User: The target is aryl-sulfate sulfotransferase from Hyphomicrobiales, possibly a single domain of it.

Target sequence: MKPEKRSITIAGHATSVSLEPVFWDVLKEMAAESGQTVPNLIRQLDAEARAASLSSTLRVAALRWVQNR

Starting nanobody, numbered sequentially: QVQLQESGGGLVQAGGSLRLSCAVSGSSFIIFRAGWYRQAPGKQREFVASIRGKGDTDYRDSVKGRFTISRDNAKNTVYLQMNSLKPEDTAVYYCNARALELGPSFSIDDYWGQGTQVTVSS

Modelled complex:
């Protein structure tokens, strides 16, 4: 299963995010359920991605959502 | 820690209106679903209204057409506009939110406010 790359602007800089399609699907669900766009959800999650990579942070958040929804 | 604070309650005559607010504060969070419940003395807490991020709303039948739930994501605030109030609407109104608390563990839970009294006199 190949990661899918998408570009997003964070703090004025273009950033690439690569995630497997199943994680993009979960992020879409999370964004819809919280009344925001996927890019805005990613920006919120990135603010909490201290030492971890953005992709790792997004996968963990997606897992937590699926585990607790 | 996510905290919810209701305001806007009070005493109003039957037929009147009130607008309740629920301010969500604390650590960084993402709200997925918010709602209002109420509890009259001697009765169980009952559902009043809910709103999801998708915009879907749901209402208790007895308040449909009189109450409107809304949210302002920029202010992290949920509102309940209550019109054509009746004495049977008298209760403590509680705000509820299901949210992801952003932080080391990324936990999802239900959060509740302390409640605000609404009293409708005839």
């Amino acid at each position: 299963m190949k990661p899918e790359k998408r570009s997003i602007t964070i703090a004025g800089h273009a950033t690439s995010v690569s995630l497997e399609p199943v994680f993009w699907d979960v992020l879409k669900e999370m964004a819809a359920e919280s009344g925001q766009t996927v890019p805005n959800l990613i920006r919120q999650l990135d603010a909490e991605a201290r030492a971890a990579s953005l992709s790792s942070t997004l996968r963990v958040a997606a897992l937590r959502w699926v585990q607790n929804r | 820690q996510v905290q919810l604070q209701e305001s806007g309650g009070g005493l109003v005559q039957a037929g009147g209106s009130l607008r309740l607010s629920c301010a969500v504060s604390g650590s960084s969070f993402i709200i997925f679903r918010a709602g209002w419940y109420r509890q009259a003395p001697g009765k169980q807490r009952e559902f009043v209204a809910s709103i999801r991020g998708k915009g879907d709303t749901d209402y208790r039948d007895s308040v449909k057409g009189r109450f409107t739930i809304s949210r302002d994501n920029a202010k992290n605030t949920v509102y309940l506009q209550m019109n054509s109030l009746k004495p049977e609407d008298t209760a403590v109104y509680y705000c509820n939110a299901r949210a992801l608390e952003l932080g080391p563990s990324f936990s999802i839970d239900d959060y509740w406010g302390q409640g605000t009294q609404v009293t409708v006199s005839s």

Model: Every structure and binding outcome here comes from computation rather than experiment.

User: The first trial is F32→S/G55→S/L100→M. In CDR1, F32 lies against target M30, E33, S34 and W65. G55 in CDR2 has no steady contact, and L100 in CDR3 grazes target M30 and L45. Would I regret ordering this, binding-wise?

Model: No, predicted binding improves, and this becomes the working design. S32 touches target W65 and R69, M100 meets W65, and S55 stays free. Framework R71 gains a hydrogen bond to the target's E33 backbone. Removing the ring may let the loops settle closer, though no substitution is isolated.

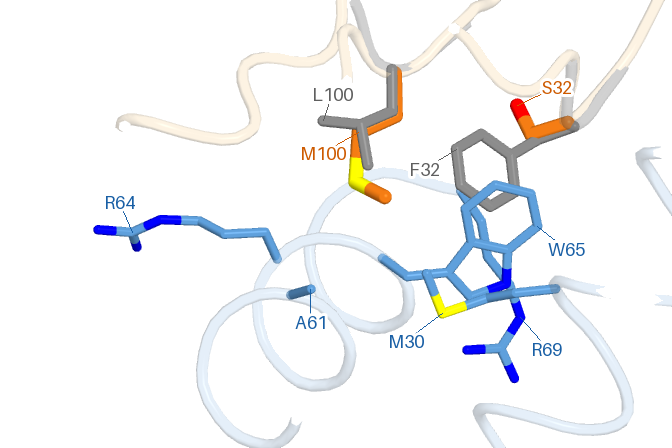
F32→S/L100→M near target M30, W65 and R69, with the old binder overlaid on the new pose: old side chains gray, new ones orange, target residues blue. Throughout, dashed lines are the polar contacts of just the one model drawn; the text counts only contacts that most of the models share.

User: Next is S28→A/F106→Y. S28 in CDR1 skims target Q44 and E48, while F106 in CDR3 covers L45, T57, V60, A61 and R64. What's the predicted effect?

Model: Positive, so both carry forward. A28 rests against target E48, Y106 keeps V60, A61 and R64, and the binder's F29 backbone hydrogen-bonds to Q44. Tyrosine plausibly suits this greasy patch with charged edges, but either substitution could be responsible.

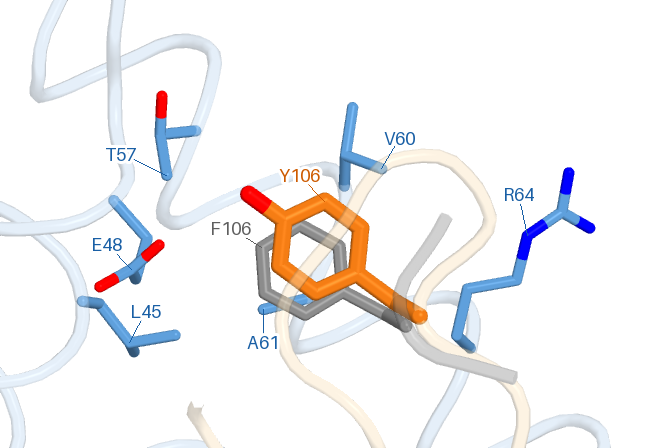
F106→Y among target L45, V60, A61 and R64.

User: R52 in CDR2 forms a salt bridge with target E33, and the backbone of S105 in CDR3 hydrogen-bonds to R64. Estimate whether R52→Y/S105→Y improves, impairs or maintains binding.

Model: It likely impairs it severely, so the working design stays. No reliable bound arrangement is predicted, leaving no contacts to read. Losing the positive charge beside E33 may matter, as may the added bulk.

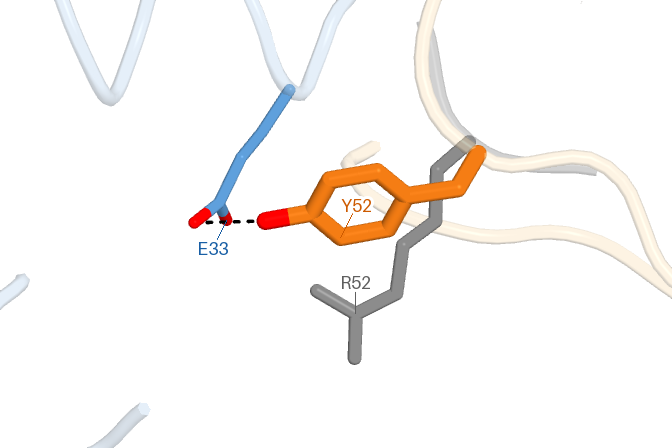
R52→Y beside target E33.

User: Consider I30→V/R52→V/G53→A/L102→M. I30 touches target L41, R52 pairs with E33, and G53 makes a backbone-to-backbone hydrogen bond with E33. L102 lies along Q44, L45 and E48. Is this likely to be stickier?

Model: No, it's predicted to be far less sticky and is dropped. Its placement is uncertain. The substitutions look mild, but valine cannot form the salt bridge, and even a methyl at 53 might crowd the backbone pairing.

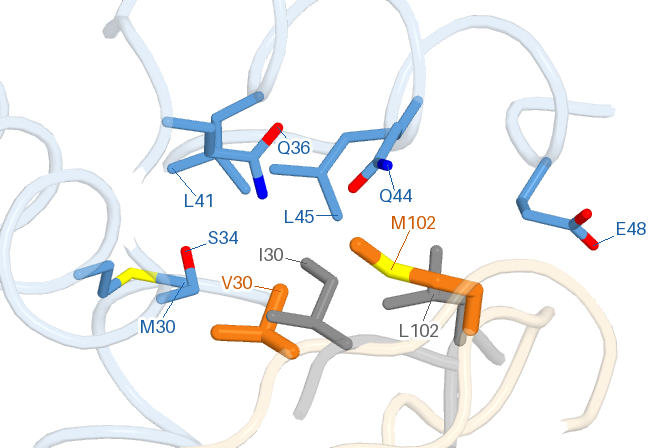
I30→V/L102→M near target L41, Q44, L45 and E48.

User: G53→L/R98→S/L102→I leaves R52 alone. G53 and L102 sit as before, and R98 in CDR3 hydrogen-bonds to the target's N68 backbone. Does it strengthen predicted binding?

Model: No, predicted binding gets much weaker, with no dependable docking, and we discard it. Serine probably cannot reach N68, and leucine may not fit where glycine did.

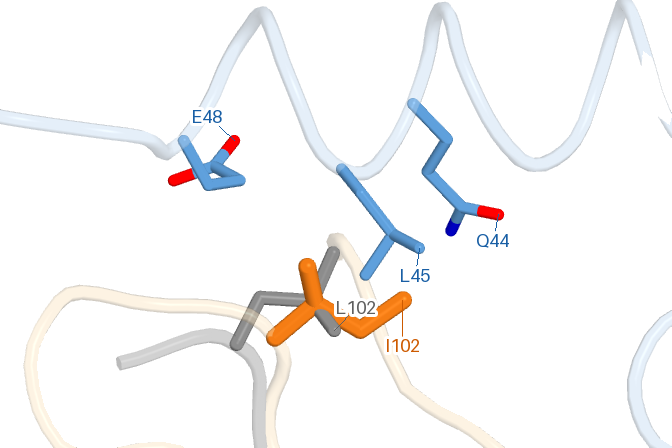
L102→I beside target Q44, L45 and E48.

User: Would I regret ordering R52→K/A99→I/E101→I/S105→R? R52 has its salt bridge to target E33, and S105 its backbone bond to R64. A99 and E101 in CDR3 make no lasting contact.

Model: No, binding is predicted to improve, giving a new working design. K52 leans on target E33, while the binder's R33 takes over the salt bridge and R71 bonds to the target's S34 backbone. R105 keeps the backbone bond, and neither isoleucine engages. The rearranged positive groups around E33 may explain the gain.

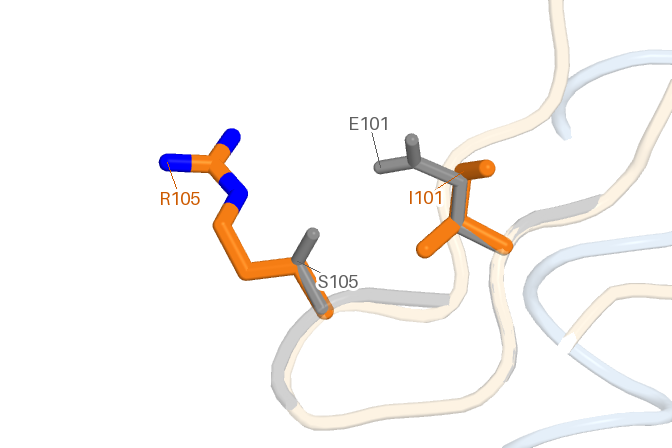
S105→R/E101→I, with no target residue close enough to draw.

User: A28 rests on target E48, and K52 on target E33. What's the predicted effect of A28→S/K52→H?

Model: Negative, so neither is kept. S28 and H52 retain those contacts and each adds a hydrogen bond, so the contacts don't explain the decline. Mostly neutral histidine may complement glutamate less well than lysine does.

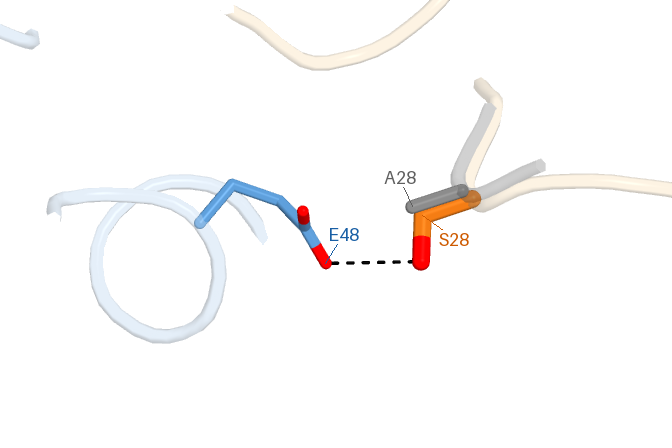
A28→S beside target E48.

User: Estimate the effect of S32→G/R33→G/K54→R/R105→G. S32 now hydrogen-bonds to target E33 and touches W65, and R33 holds the salt bridge. K54 in CDR2 meets target G35, and R105's backbone bonds to R64.

Model: It likely impairs binding greatly and is set aside. G32 makes only faint contact, and G33 offers a backbone hydrogen bond in place of the salt bridge. R54 and G105 preserve the old contacts. Lost charge pairing and floppier loops are plausible causes.

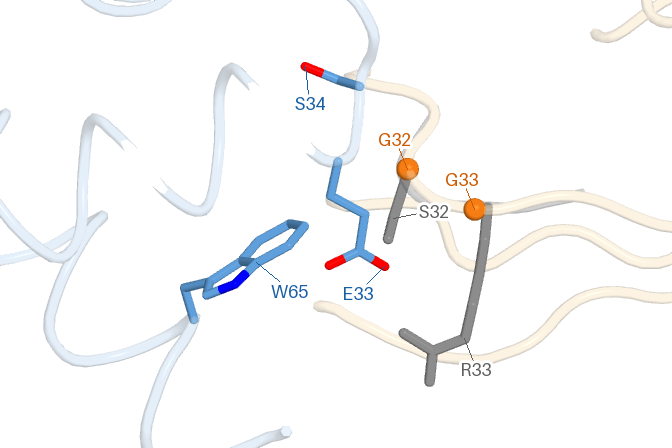
S32→G/R33→G near target E33, S34 and W65.

User: Is S32→N/G53→L/L102→I/Y106→I likely to be stickier? S32 and G53 both bond to target E33, L102 lines Q44, L45 and E48, and Y106 covers L45, V60, A61 and R64.

Model: No, the prediction is far less sticky, with no settled complex, so we keep the working design. G53→L and L102→I recur from an earlier steep decline, so losing the ring at 106 needn't be the cause.

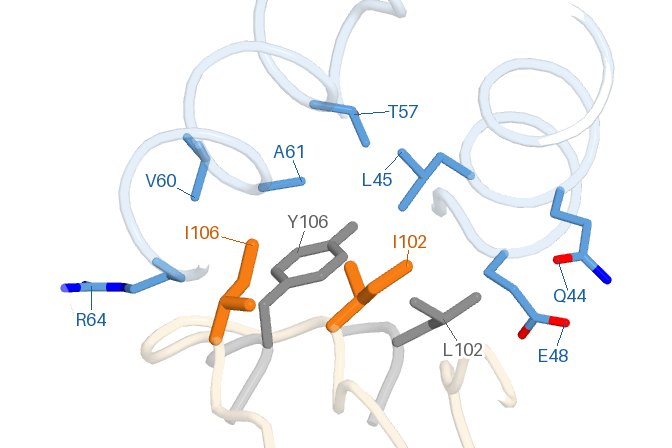
Y106→I/L102→I near target L45, E48, V60 and R64.

User: F29 in CDR1 bonds to target Q44 through its backbone, and L102 lies against Q44, L45 and E48. Does F29→L/L102→G strengthen predicted binding?

Model: No, computed binding weakens, and the pair is dropped. L29 keeps the bond and reaches all the target residues L102 covered, while G102 only brushes E48. Yet the binder's A28 contact and R33 salt bridge disappear. Filling that patch from another loop may shift the whole binder.

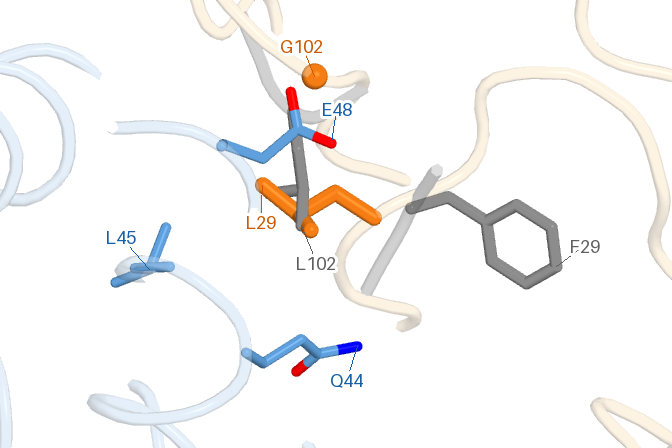
F29→L/L102→G beside target Q44, L45 and E48.

User: I30 touches target L41, and S32 touches E33 and W65, hydrogen-bonding to the former. Is I30→L/S32→L an order I'd regret?

Model: Not really; predicted binding is about the same, so the working design stands. Both leucines keep those neighbours, though the hydrogen bond goes. M100 gains target A61, while R105 comes near the like-charged R64. Gains and losses may cancel.

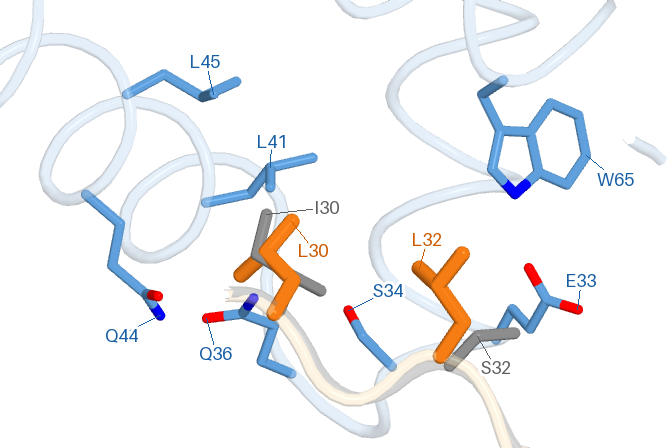
I30→L/S32→L near target E33, L41 and W65.

User: What's the predicted effect of F29→L/S32→A/L102→N? F29's backbone bonds to target Q44, S32 engages E33 and W65, and L102 spans Q44, L45 and E48.

Model: Strongly negative, so it isn't adopted. L29 hardly reaches Q44, and A32 keeps its neighbours without the hydrogen bond. N102 bonds to the Q44 backbone and still meets L45 and E48, but a polar amide probably makes a poor partner for that target leucine.

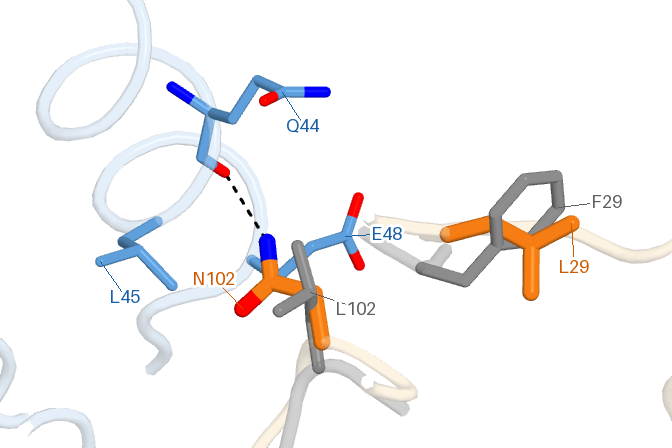
L102→N/F29→L beside target Q44, L45 and E48.

User: Estimate how I31→N/K52→H/G53→Y affects binding. I31 in CDR1 grazes target S34, K52 leans on E33, and G53 pairs with E33's backbone.

Model: It likely impairs binding badly and is discarded. No trustworthy binding position emerges, as with every variant so far that replaces G53. That suggests little room for a side chain there, although G53 never changes alone.

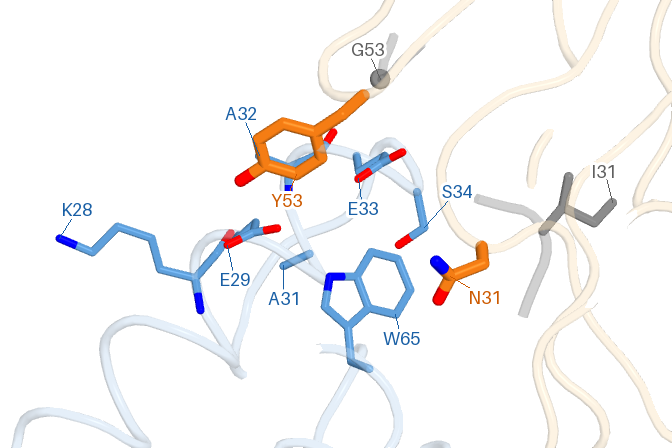
G53→Y/I31→N near target A32, E33 and S34, with the variant overlaid on the earlier design's pose.

User: A28 sits against target E48, I31 skims S34, and R98 bonds to the N68 backbone. Is A28→F/I31→V/R98→F likely to be stickier?

Model: No, it's expected to be much less sticky, and the working design holds. The model cannot place it with confidence. Phenylalanine cannot donate R98's hydrogen bond, and a ring at 28 may crowd E48.

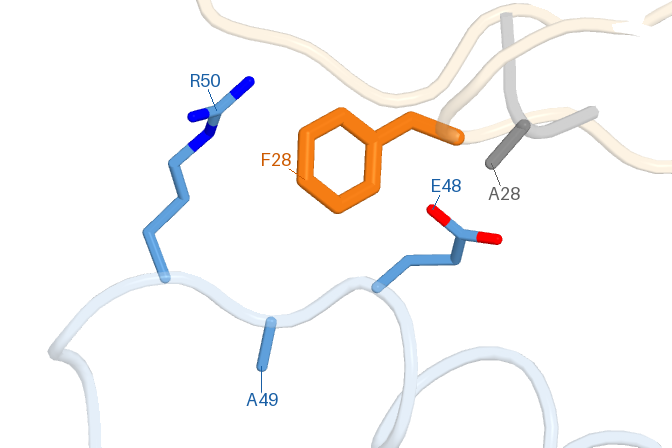
A28→F near target E48, A49 and R50.

User: Does S32→L/S107→P strengthen predicted binding? S32 engages target E33 and W65, while S107 in CDR3 has no steady partner.

Model: Yes, computed binding strengthens, and this becomes the working design. L32 nestles against E33 and W65, and P107 stays out of contact. M100 gains target A61, Y106 gains T57, and I30 leaves L41. Since S32→L was neutral alongside I30→L, either proline helps, perhaps by stiffening CDR3, or I30→L masked a benefit.

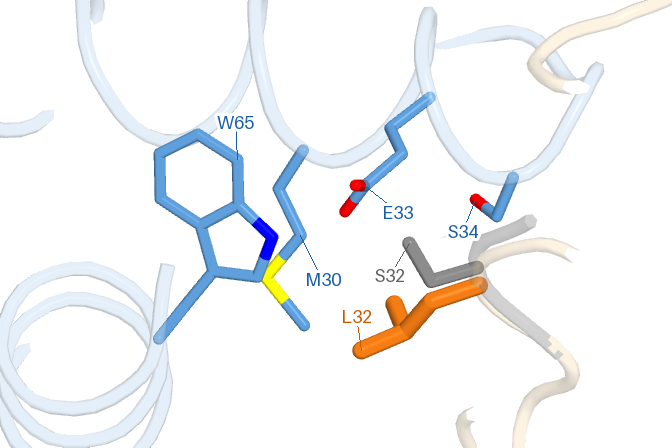
S32→L among target M30, E33, S34 and W65.

User: I30 now touches target Q44, and L32 rests on E33 and W65. Would I regret ordering I30→Q/L32→W?

Model: Probably; predicted binding gets far worse, with no credible bound structure, so it's dropped. Tryptophan may overfill a spot that accepts serine, leucine and the original phenylalanine, but the polar residue at 30 could also be responsible.

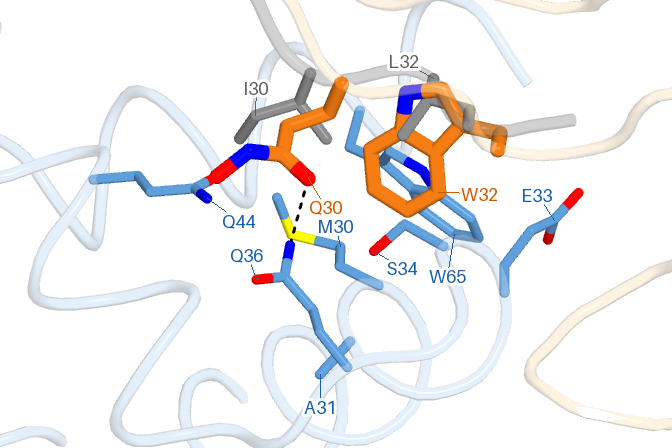
I30→Q/L32→W near target E33, Q44 and W65.

User: What's the predicted effect of A28→L/I30→L? A28 contacts target E48, and I30 contacts Q44.

Model: Negative, and by a wide margin, so neither stays. Both contacts persist and L30 adds target L41, which doesn't explain the drop. I30→L appeared in a neutral trial, so suspicion falls on the bulk at 28.

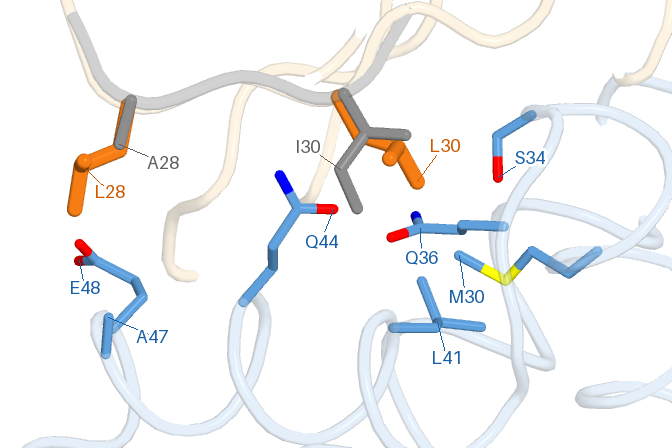
I30→L/A28→L near target L41, Q44 and E48.

User: L102 lies against target Q44 and E48, and P104 in CDR3 just brushes V60. Estimate whether L102→Y/P104→G improves, impairs or maintains binding.

Model: It likely impairs it, so the working design is unchanged. Y102 keeps those contacts and adds target L45, while G104 has no steady contact. Replacing proline with glycine may loosen the loop more than the extra contact repays.

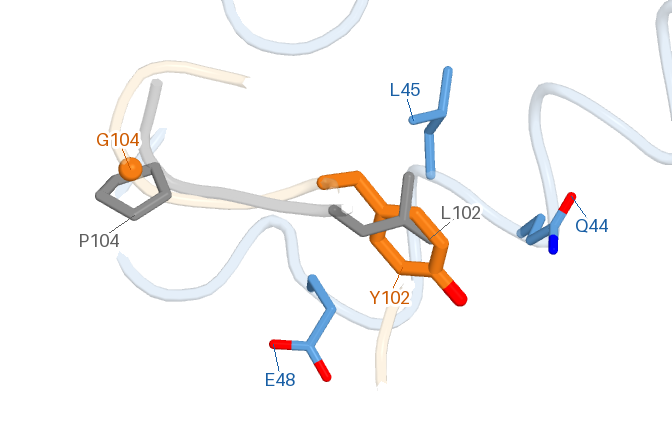
L102→Y/P104→G near target Q44, L45 and E48.

User: Which design comes out best, and what does this target want from a binder?

Model: The best is the working design formed by adding S32→L/S107→P. It has a confidently modelled interface and far better predicted binding than the start.

Final sequence: QVQLQESGGGLVQAGGSLRLSCAVSGSAFIILRAGWYRQAPGKQREFVASIKGKSDTDYRDSVKGRFTISRDNAKNTVYLQMNSLKPEDTAVYYCNARIMILGPRYPIDDYWGQGTQVTVSS

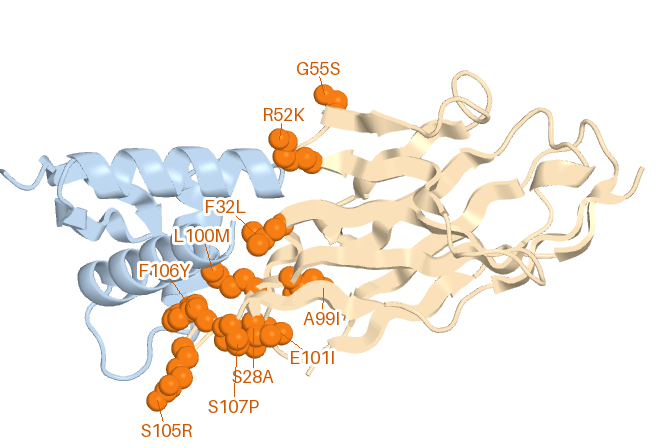
The final complex, with the target pale blue, the binder pale orange and side chains that differ from the start as orange spheres.

The predictions favor positive and hydrogen-bonding groups around target E33 and the adjoining S34 and G35. Binder R33 supplies the salt bridge, K52 lies alongside, G53 pairs backbone to backbone, and framework R71 and N73 bond to the target's main chain.

Across the target's helices, they favor well-sized hydrophobic side chains: L32 against W65, M100 against M30 and A61, L102 against Q44 and E48, and I108 against R64, W65 and N68. An aromatic ring at 106 covers target L45, T57, V60, A61 and R64. Binder R98 reaches the N68 backbone, position 105 bonds to R64 through its own backbone, and small A28 fits beside E48.

They disfavor replacing G53, R98 or L102, putting bulk at 28, removing positive charge near target E33, and adding glycines to the loops. Extra contacts alone do not ensure better predicted binding. Because every trial combines substitutions, each single-position preference remains an inference.